# Fitting a nanobody to a HicB-like antitoxin

A phenylalanine sits on a strand of the HicB-like antitoxin from Synergistales, offering its aromatic ring to a binder. The site around it includes a valine, a helical surface and several acidic side chains. Here we rank a series of nanobody variants against that site, comparing each with the current lead. All structures and outcomes are computational predictions, and none has been measured.

Target sequence: MKRGKDVRVYPALLSEEGTYVNVRFPDLPGCVTFGEGYADAIVSARDALGGHLLCLEEDRDPLPVPTPVGKLRPEEGEVTVLIDVRLDTLRKEESQKSVSKNVTIPRWLNELALEAHVNFSSTLQEALRERLGV

Starting nanobody: EVQLVESGGGLVQPGGSLTLSCAASGFSVSSNLMAWYRQAPGKKRELVAGISIFGHIIYADSVKGRFTISRDNAKNSVYLQMNSLRAEDTAVYYCAATGPVPESPSGFFEYWGQGTLVTVSS

Here is the predicted structure of the unmutated complex.
């Protein structure tokens, strides 16, 4: 039985800039965000973390091992916050989204399909399912 | 080489509008947190608006409802639409971007443009 729950937790370093809070993830280069106040910043941090991890998975890159909180060395003015995401939930949501694909087909085939009122999207999906055995 | 180039500044009357542009090279605006800052003479540089990688937007209270930040990934550019301009909006406006790994709170934005002047005067 496979585990359905996949919770990932990473430390974030939060710092104030006036009324705004900047967020960085020391284990995830380029994963940064901000918010108006801590509550907004934490919500935004969860969205940023989830999106970043999904991108790594799509690129087939390994997920970094989170740095233990005790080994972090926050700079002056930084506060450590642990951010969690349900990666299993995020994968399901992403897999249910439709994507657009640009394709090229011969003009004569396009004209015949239009005359027959073919639904290109459903036809492509049916063909892909058959090819992939799903 | 990372480069940010602002344009669109100029002289405008109170109540007028301007659109600032920030063209980026050496990185993708879709993969970095982008912001507009401004600095009036004799004042500290202050955040005007920011947009995160995933589209979270913040505005300074002084510009809410008047300014709009946006991003065009195809043109690798960030914009600041400024409406209902006031004399206190007079400043040099800077485009800023986060670097690969911010080293400190004061260095959260590593890349900066040279700025574009906006003057709001009768």

Numbering runs sequentially along each chain and follows no antibody scheme. At the start, binder L33, H56 and I58 surround that phenylalanine, target F34. The binder's CDR2 loop also reaches the helical surface, while CDR3 covers target V32 and extends toward target E75 and E78.

## 1. P100Y and P105R

If the binder is given P100Y and P105R, it is predicted to bind far worse. In the starting CDR3, P100 forms a backbone hydrogen bond with target G30, and P105 rests against target S15, E75 and E78. The variant cannot be placed reliably on the target. Replacing both prolines with bulky residues may disturb the loop, but neither mutation can be blamed alone.

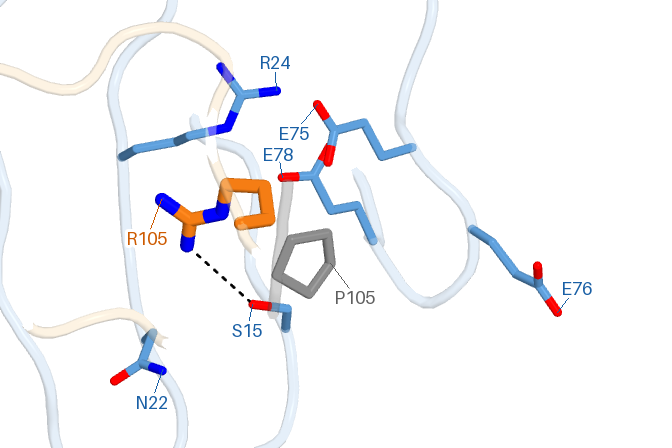
P105R near target S15, E75 and E78, with the old side chain in gray, the new one in orange and target residues in blue. Here and below, any dashes link polar atoms that lie close in one sampled model; a bond that most other predictions lack is treated as absent in the text.

## 2. F108I

Grafting F108I onto the starting design loosens its predicted grip. Binder F108, in CDR3, lies against target N22 and V32, whereas isoleucine keeps only N22. A new backbone hydrogen bond from binder P105 to target S15 does not compensate. The ring's reach and flat shape probably matter as well as its hydrophobicity.

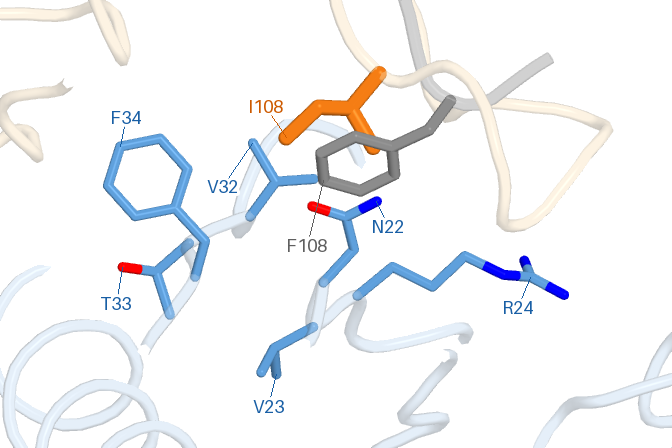
F108I beside target N22, V32 and F34.

## 3. F54L and F108L

With F54L and F108L, modelled target engagement falls sharply. Binder F54, in CDR2, covers target A48, G51 and H52 on the helix, while F108 covers target N22 and V32. The leucine variant has no dependable docking arrangement. Smaller side chains may leave these surfaces poorly covered, though their separate costs are unknown.

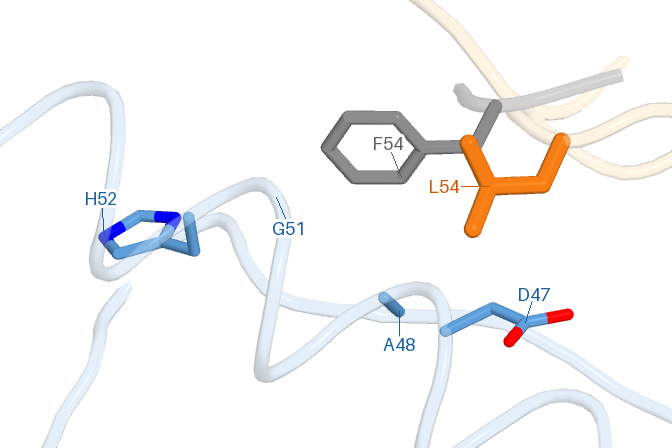
F54L beside target A48, G51 and H52.

## 4. I53R and F108Y

Given I53R and F108Y, the nanobody is expected to bind worse. In CDR2, I53 only grazes target G30 and V32, while arginine hydrogen-bonds to target H52. Binder Y108 retains the ring's packing and bonds to the backbone of target V23 and T33, and binder S104 now meets target E75. Burying polar groups may cost more than these bonds repay. The starting design remains the current lead.

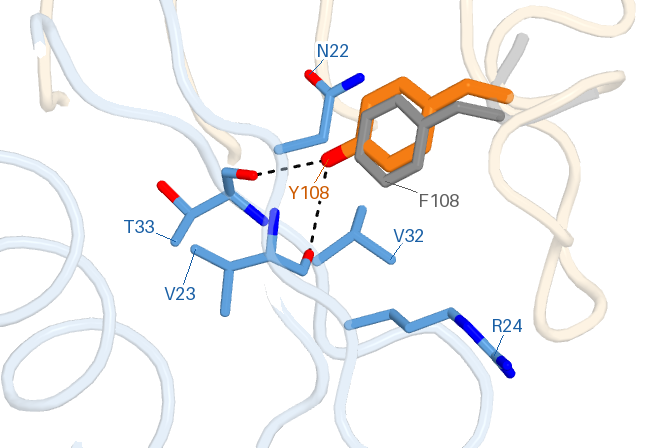
F108Y among target N22, V23, V32 and T33.

## 5. S52A and P105S

Adding S52A and P105S improves the predicted grip, and both mutations carry forward. In CDR2, S52 sits against target T33, while alanine only skims T33 and F34. In CDR3, S105 trades proline's packing for slight contact with target S15, E75 and E76. These lighter contacts do not explain the gain or reveal which mutation supplies it.

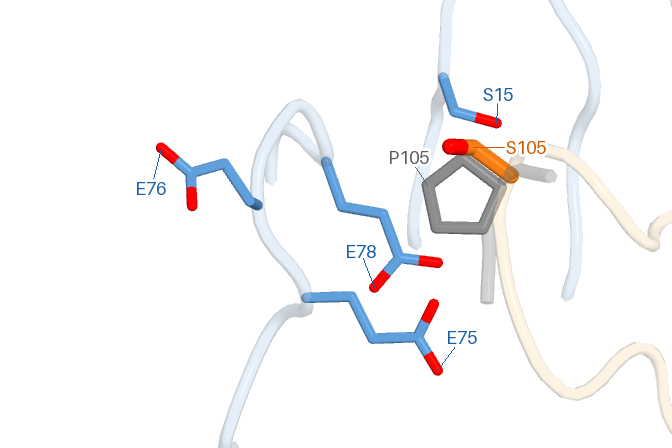
P105S near target S15, E75, E76 and E78.

## 6. F109Y

The computed effect of F109Y is better target engagement, making this variant the current lead. Binder F109, in CDR3, leans on target F34, whereas tyrosine only brushes target E17 and F34. A hydroxyl may suit this partly polar spot, but no new hydrogen bond appears to support that idea.

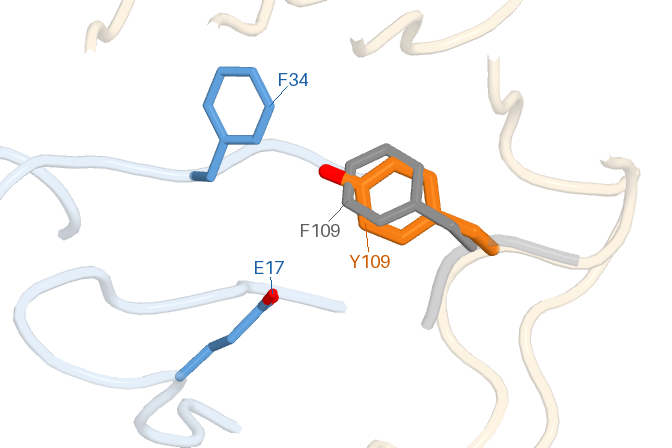
F109Y near target E17 and F34.

## 7. S105P

If the current lead receives S105P, predicted binding is about the same. Binder S105 now hydrogen-bonds to target S15 and E78, with a backbone bond to E75, and proline packs against those same residues instead. Serine stays, but the tie hints that S52A may account for the gain in variant 5.

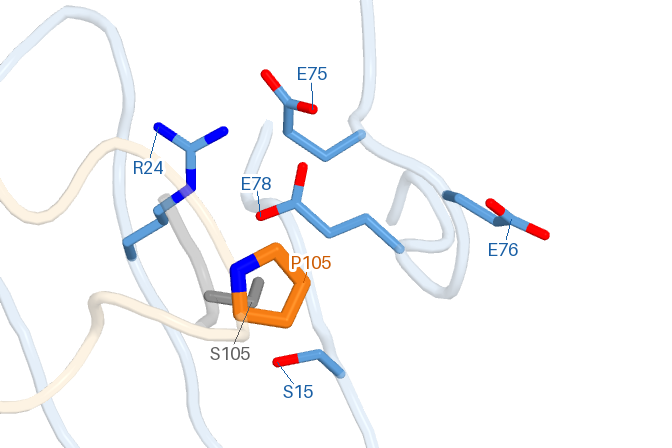
S105P beside target S15, E75 and E78.

## 8. N32H and P102V

Grafting N32H and P102V onto the current lead tightens its modelled grip, and both are kept. Binder position 32, in CDR1, has no lasting target contact either way. In CDR3, V102 keeps proline's contact with target V32, adds target R24 and forms a backbone hydrogen bond with target P29, while binder P100 loses its bond to target G30. Valine has the backbone NH that proline lacks, a plausible advantage, although N32H could also contribute.

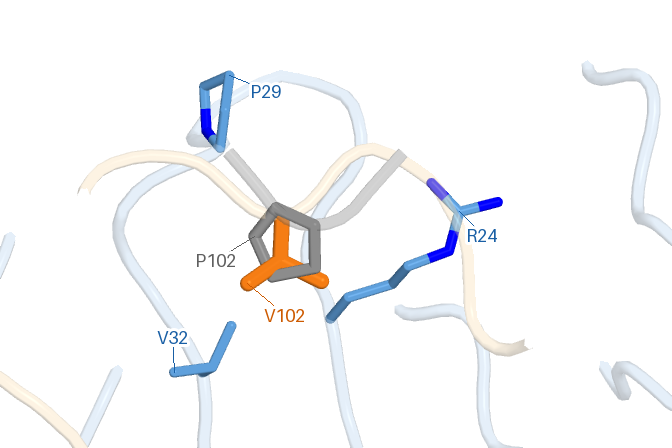
P102V beside target R24, P29 and V32.

## 9. T98V

T98V greatly reduces predicted engagement. Binder T98, in CDR3, rests on target V32, which the new valine hardly reaches. Binder V101 and V102 also lose their packing against target P29 and R24, respectively, and binder Y59 loses its backbone bond to target E36. Threonine and valine are similar in size, so the hydroxyl may help hold the loop in place.

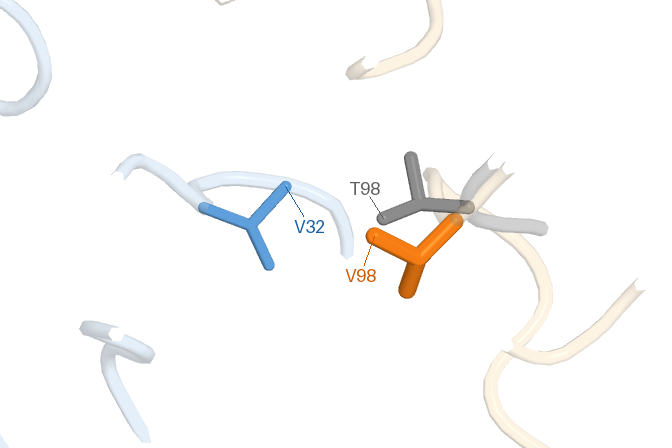
T98V beside target V32.

## 10. Y59H and V101T

With Y59H and V101T, the nanobody is expected to bind much as before, and neither is kept. In CDR2, position 59 retains its backbone hydrogen bond to target E36, an interaction that need not depend on the binder's side chain. In CDR3, threonine meets target P29 as the similarly shaped valine does.

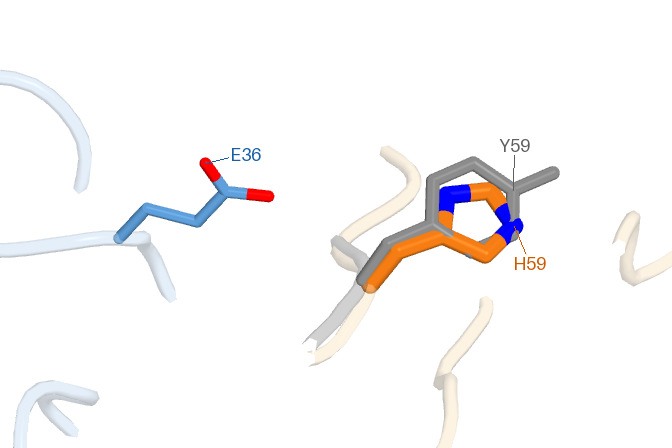
Y59H beside target E36.

## 11. F54M and F108T

Introducing F54M and F108T severely weakens the predicted grip. In the current lead, F54 covers target A48 and G51, and F108 covers target N22 and V32. Without these rings, no trustworthy binding geometry emerges. Flexible methionine and small, polar threonine may both be poor substitutes, but this pair cannot separate their effects.

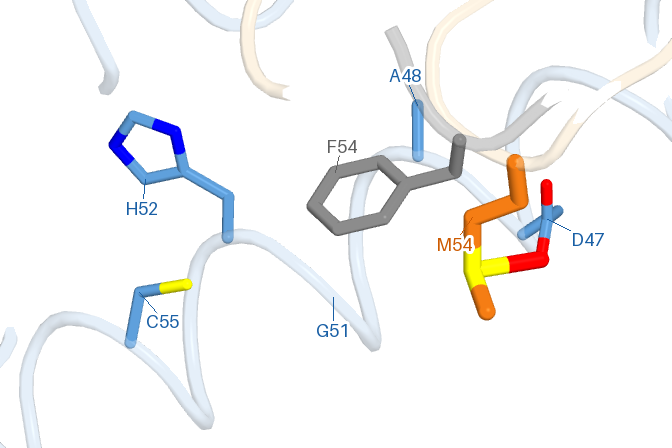
F54M near target A48, G51, H52 and C55.

## 12. F108T

F108T alone leaves computed engagement far below that of the current lead. Threonine gives up the ring's contacts with target N22 and V32 and finds no stable replacement, probably because it is too short. This mutation could account for the drop in variant 11, so the effect of F54M remains open.

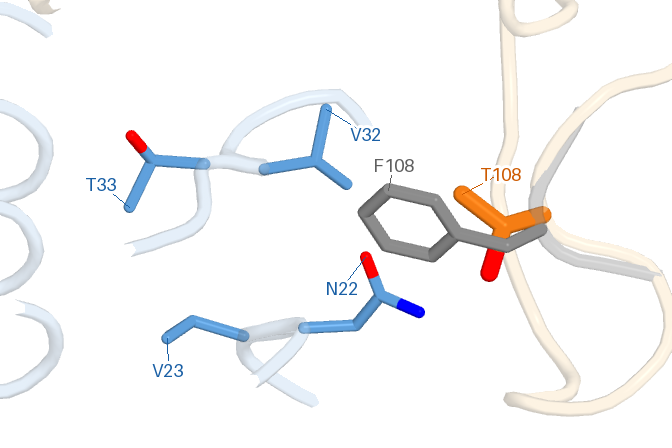
F108T near target N22, V23, V32 and T33.

## 13. V102Y

If the binder is given V102Y, it is predicted to bind about as well. Tyrosine keeps target R24 and hydrogen-bonds to target E75, but gives up target V32 and the backbone bond to P29. Binder P100 regains its bond to target G30, while binder E103 and S105 lose theirs to target R24, E75 and E78. The trades appear to cancel, and valine stays.

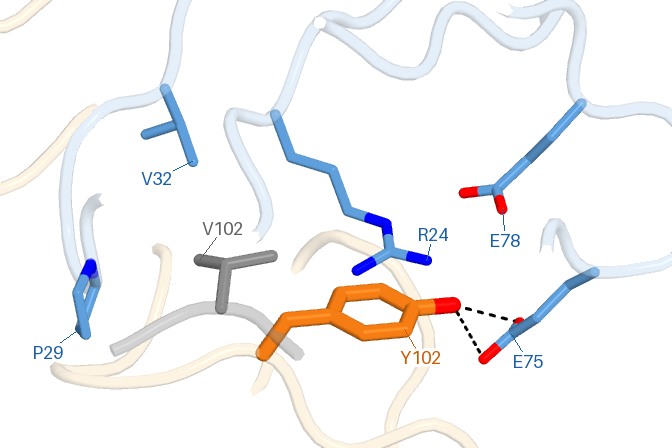
V102Y among target R24, P29, V32 and E75.

## 14. S105P and Y109F

Grafting S105P and Y109F onto the current lead loosens its modelled grip. Proline touches target E75 and E78 without serine's hydrogen bonds. Binder F109 settles against target F34 as binder H56 loses that contact, and binder D61 approaches the like-charged target E36. Since S105P alone is neutral in variant 7, Y109F is the likelier cause.

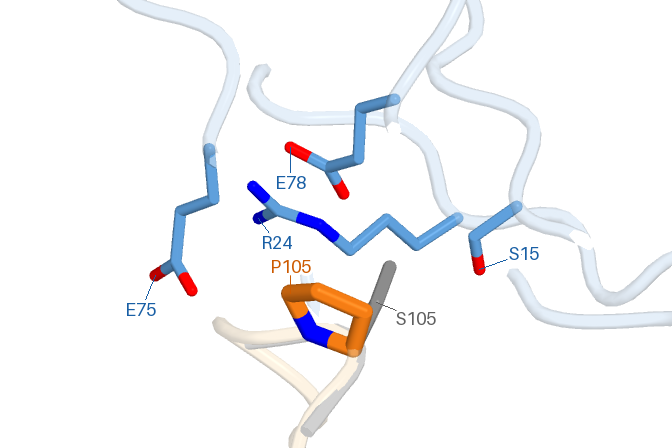
S105P near target S15, R24, E75 and E78.

## 15. V101G

Predicted engagement with V101G is comparable to that of the current lead. Binder V101 lies against target P29, while glycine makes only glancing contact with P29 and G30. Together with the tolerance of threonine, this suggests the side chain contributes little. The lead is unchanged.

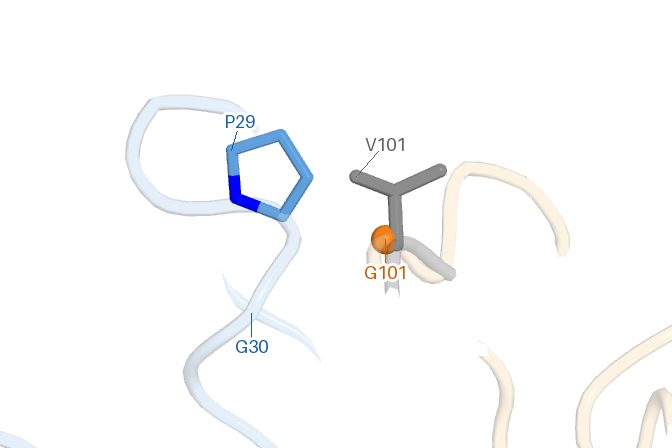
V101G beside target P29 and G30.

## 16. F54T and H56S

Given F54T and H56S, the nanobody is expected to bind far worse. Binder T54 still reaches target A48 but loses G51. Binder H56 packs against target F34 and S44 and hydrogen-bonds to D40, whereas serine merely grazes F34. Shrinking both CDR2 residues probably removes too much interface, though the share of each is unknown.

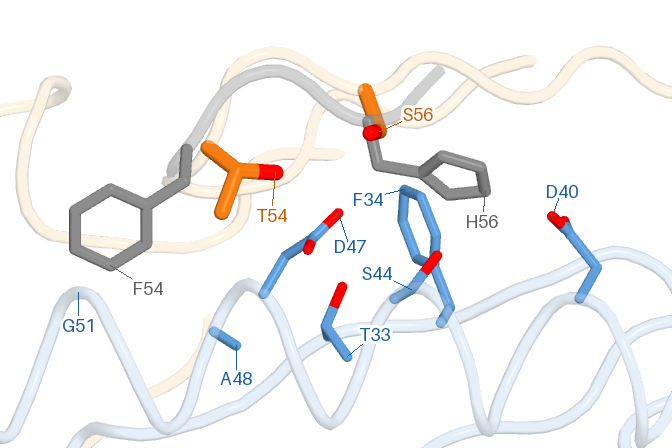
F54T and H56S near target F34, D40, S44, A48 and G51.

## 17. H56F and F108L

Adding H56F and F108L greatly weakens the predicted grip, leaving the binder's placement uncertain. Phenylalanine cannot reproduce histidine's hydrogen bond to target D40, and leucine lacks the ring that spans target N22 and V32. Other substitutions at binder position 108 hurt on their own, so the loss cannot be pinned on H56F.

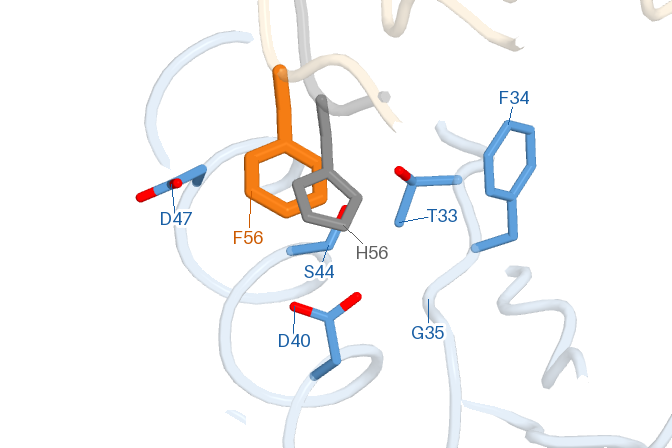
H56F near target F34, D40 and S44.

## 18. I57K and P100W

I57K and P100W together reduce modelled engagement, and neither is kept. Before and after, binder position 57 in CDR2 only skims target E36, and position 100 in CDR3 only skims target P29 and G30. The contacts do not explain the loss, though removing proline might loosen the loop.

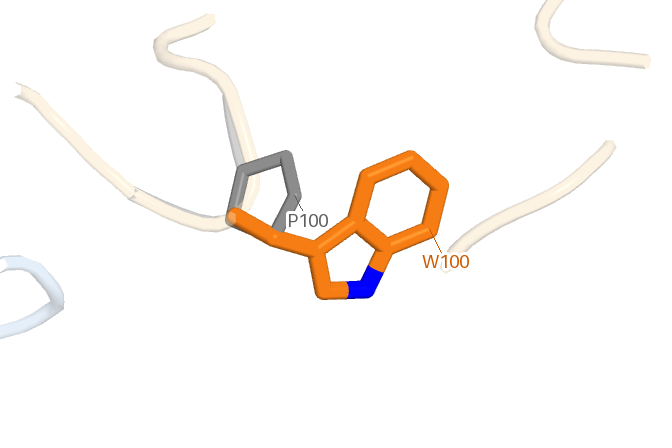
P100W, with no target residue close enough to be drawn.

## The overall best design

Variant 8 ranks best, carrying N32H, S52A, P102V, P105S and F109Y. It is predicted to bind far better than the start, and its interface is modelled with confidence.

Final nanobody: EVQLVESGGGLVQPGGSLTLSCAASGFSVSSHLMAWYRQAPGKKRELVAGIAIFGHIIYADSVKGRFTISRDNAKNSVYLQMNSLRAEDTAVYYCAATGPVVESSSGFYEYWGQGTLVTVSS

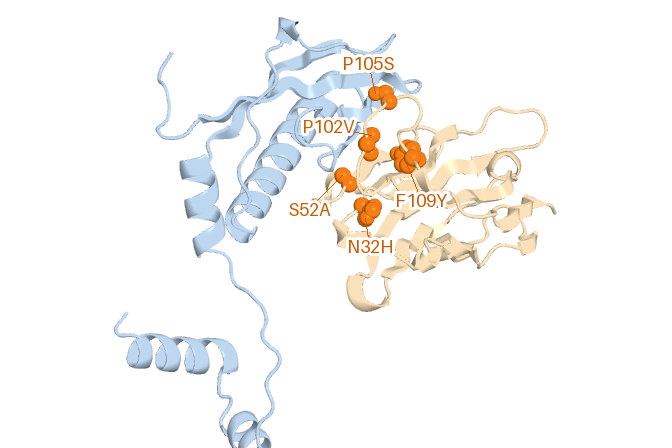
The final complex, with the target in pale blue, the binder in pale orange and side chains that differ from the start as orange spheres.

## What this target wants from a binder

The predictions favor close packing over target V32 and F34. The clearest preferences are phenylalanine at binder position 108, spanning target N22 and V32, and threonine at 98, also against V32. In CDR2, they favor keeping F54 on the target helix together with H56, whose ring combines packing with a hydrogen bond to target D40.

Binder L33, L47 and I58 supply further hydrophobic contact, while binder Y37 hydrogen-bonds to target E17 and binder K64 forms a salt bridge with target E36. No variant tests these positions.

Around that core, the predictions favor tyrosine at binder position 109 and, less certainly, alanine at 52 and a residue with a backbone NH at 102. Position 101 tolerates valine, threonine or glycine, and 105 accepts serine or proline. They disfavor replacing F108, removing the T98 hydroxyl or shrinking F54 and H56 together. Bulky aromatics at 100 also deserve caution, although they appear only alongside other mutations.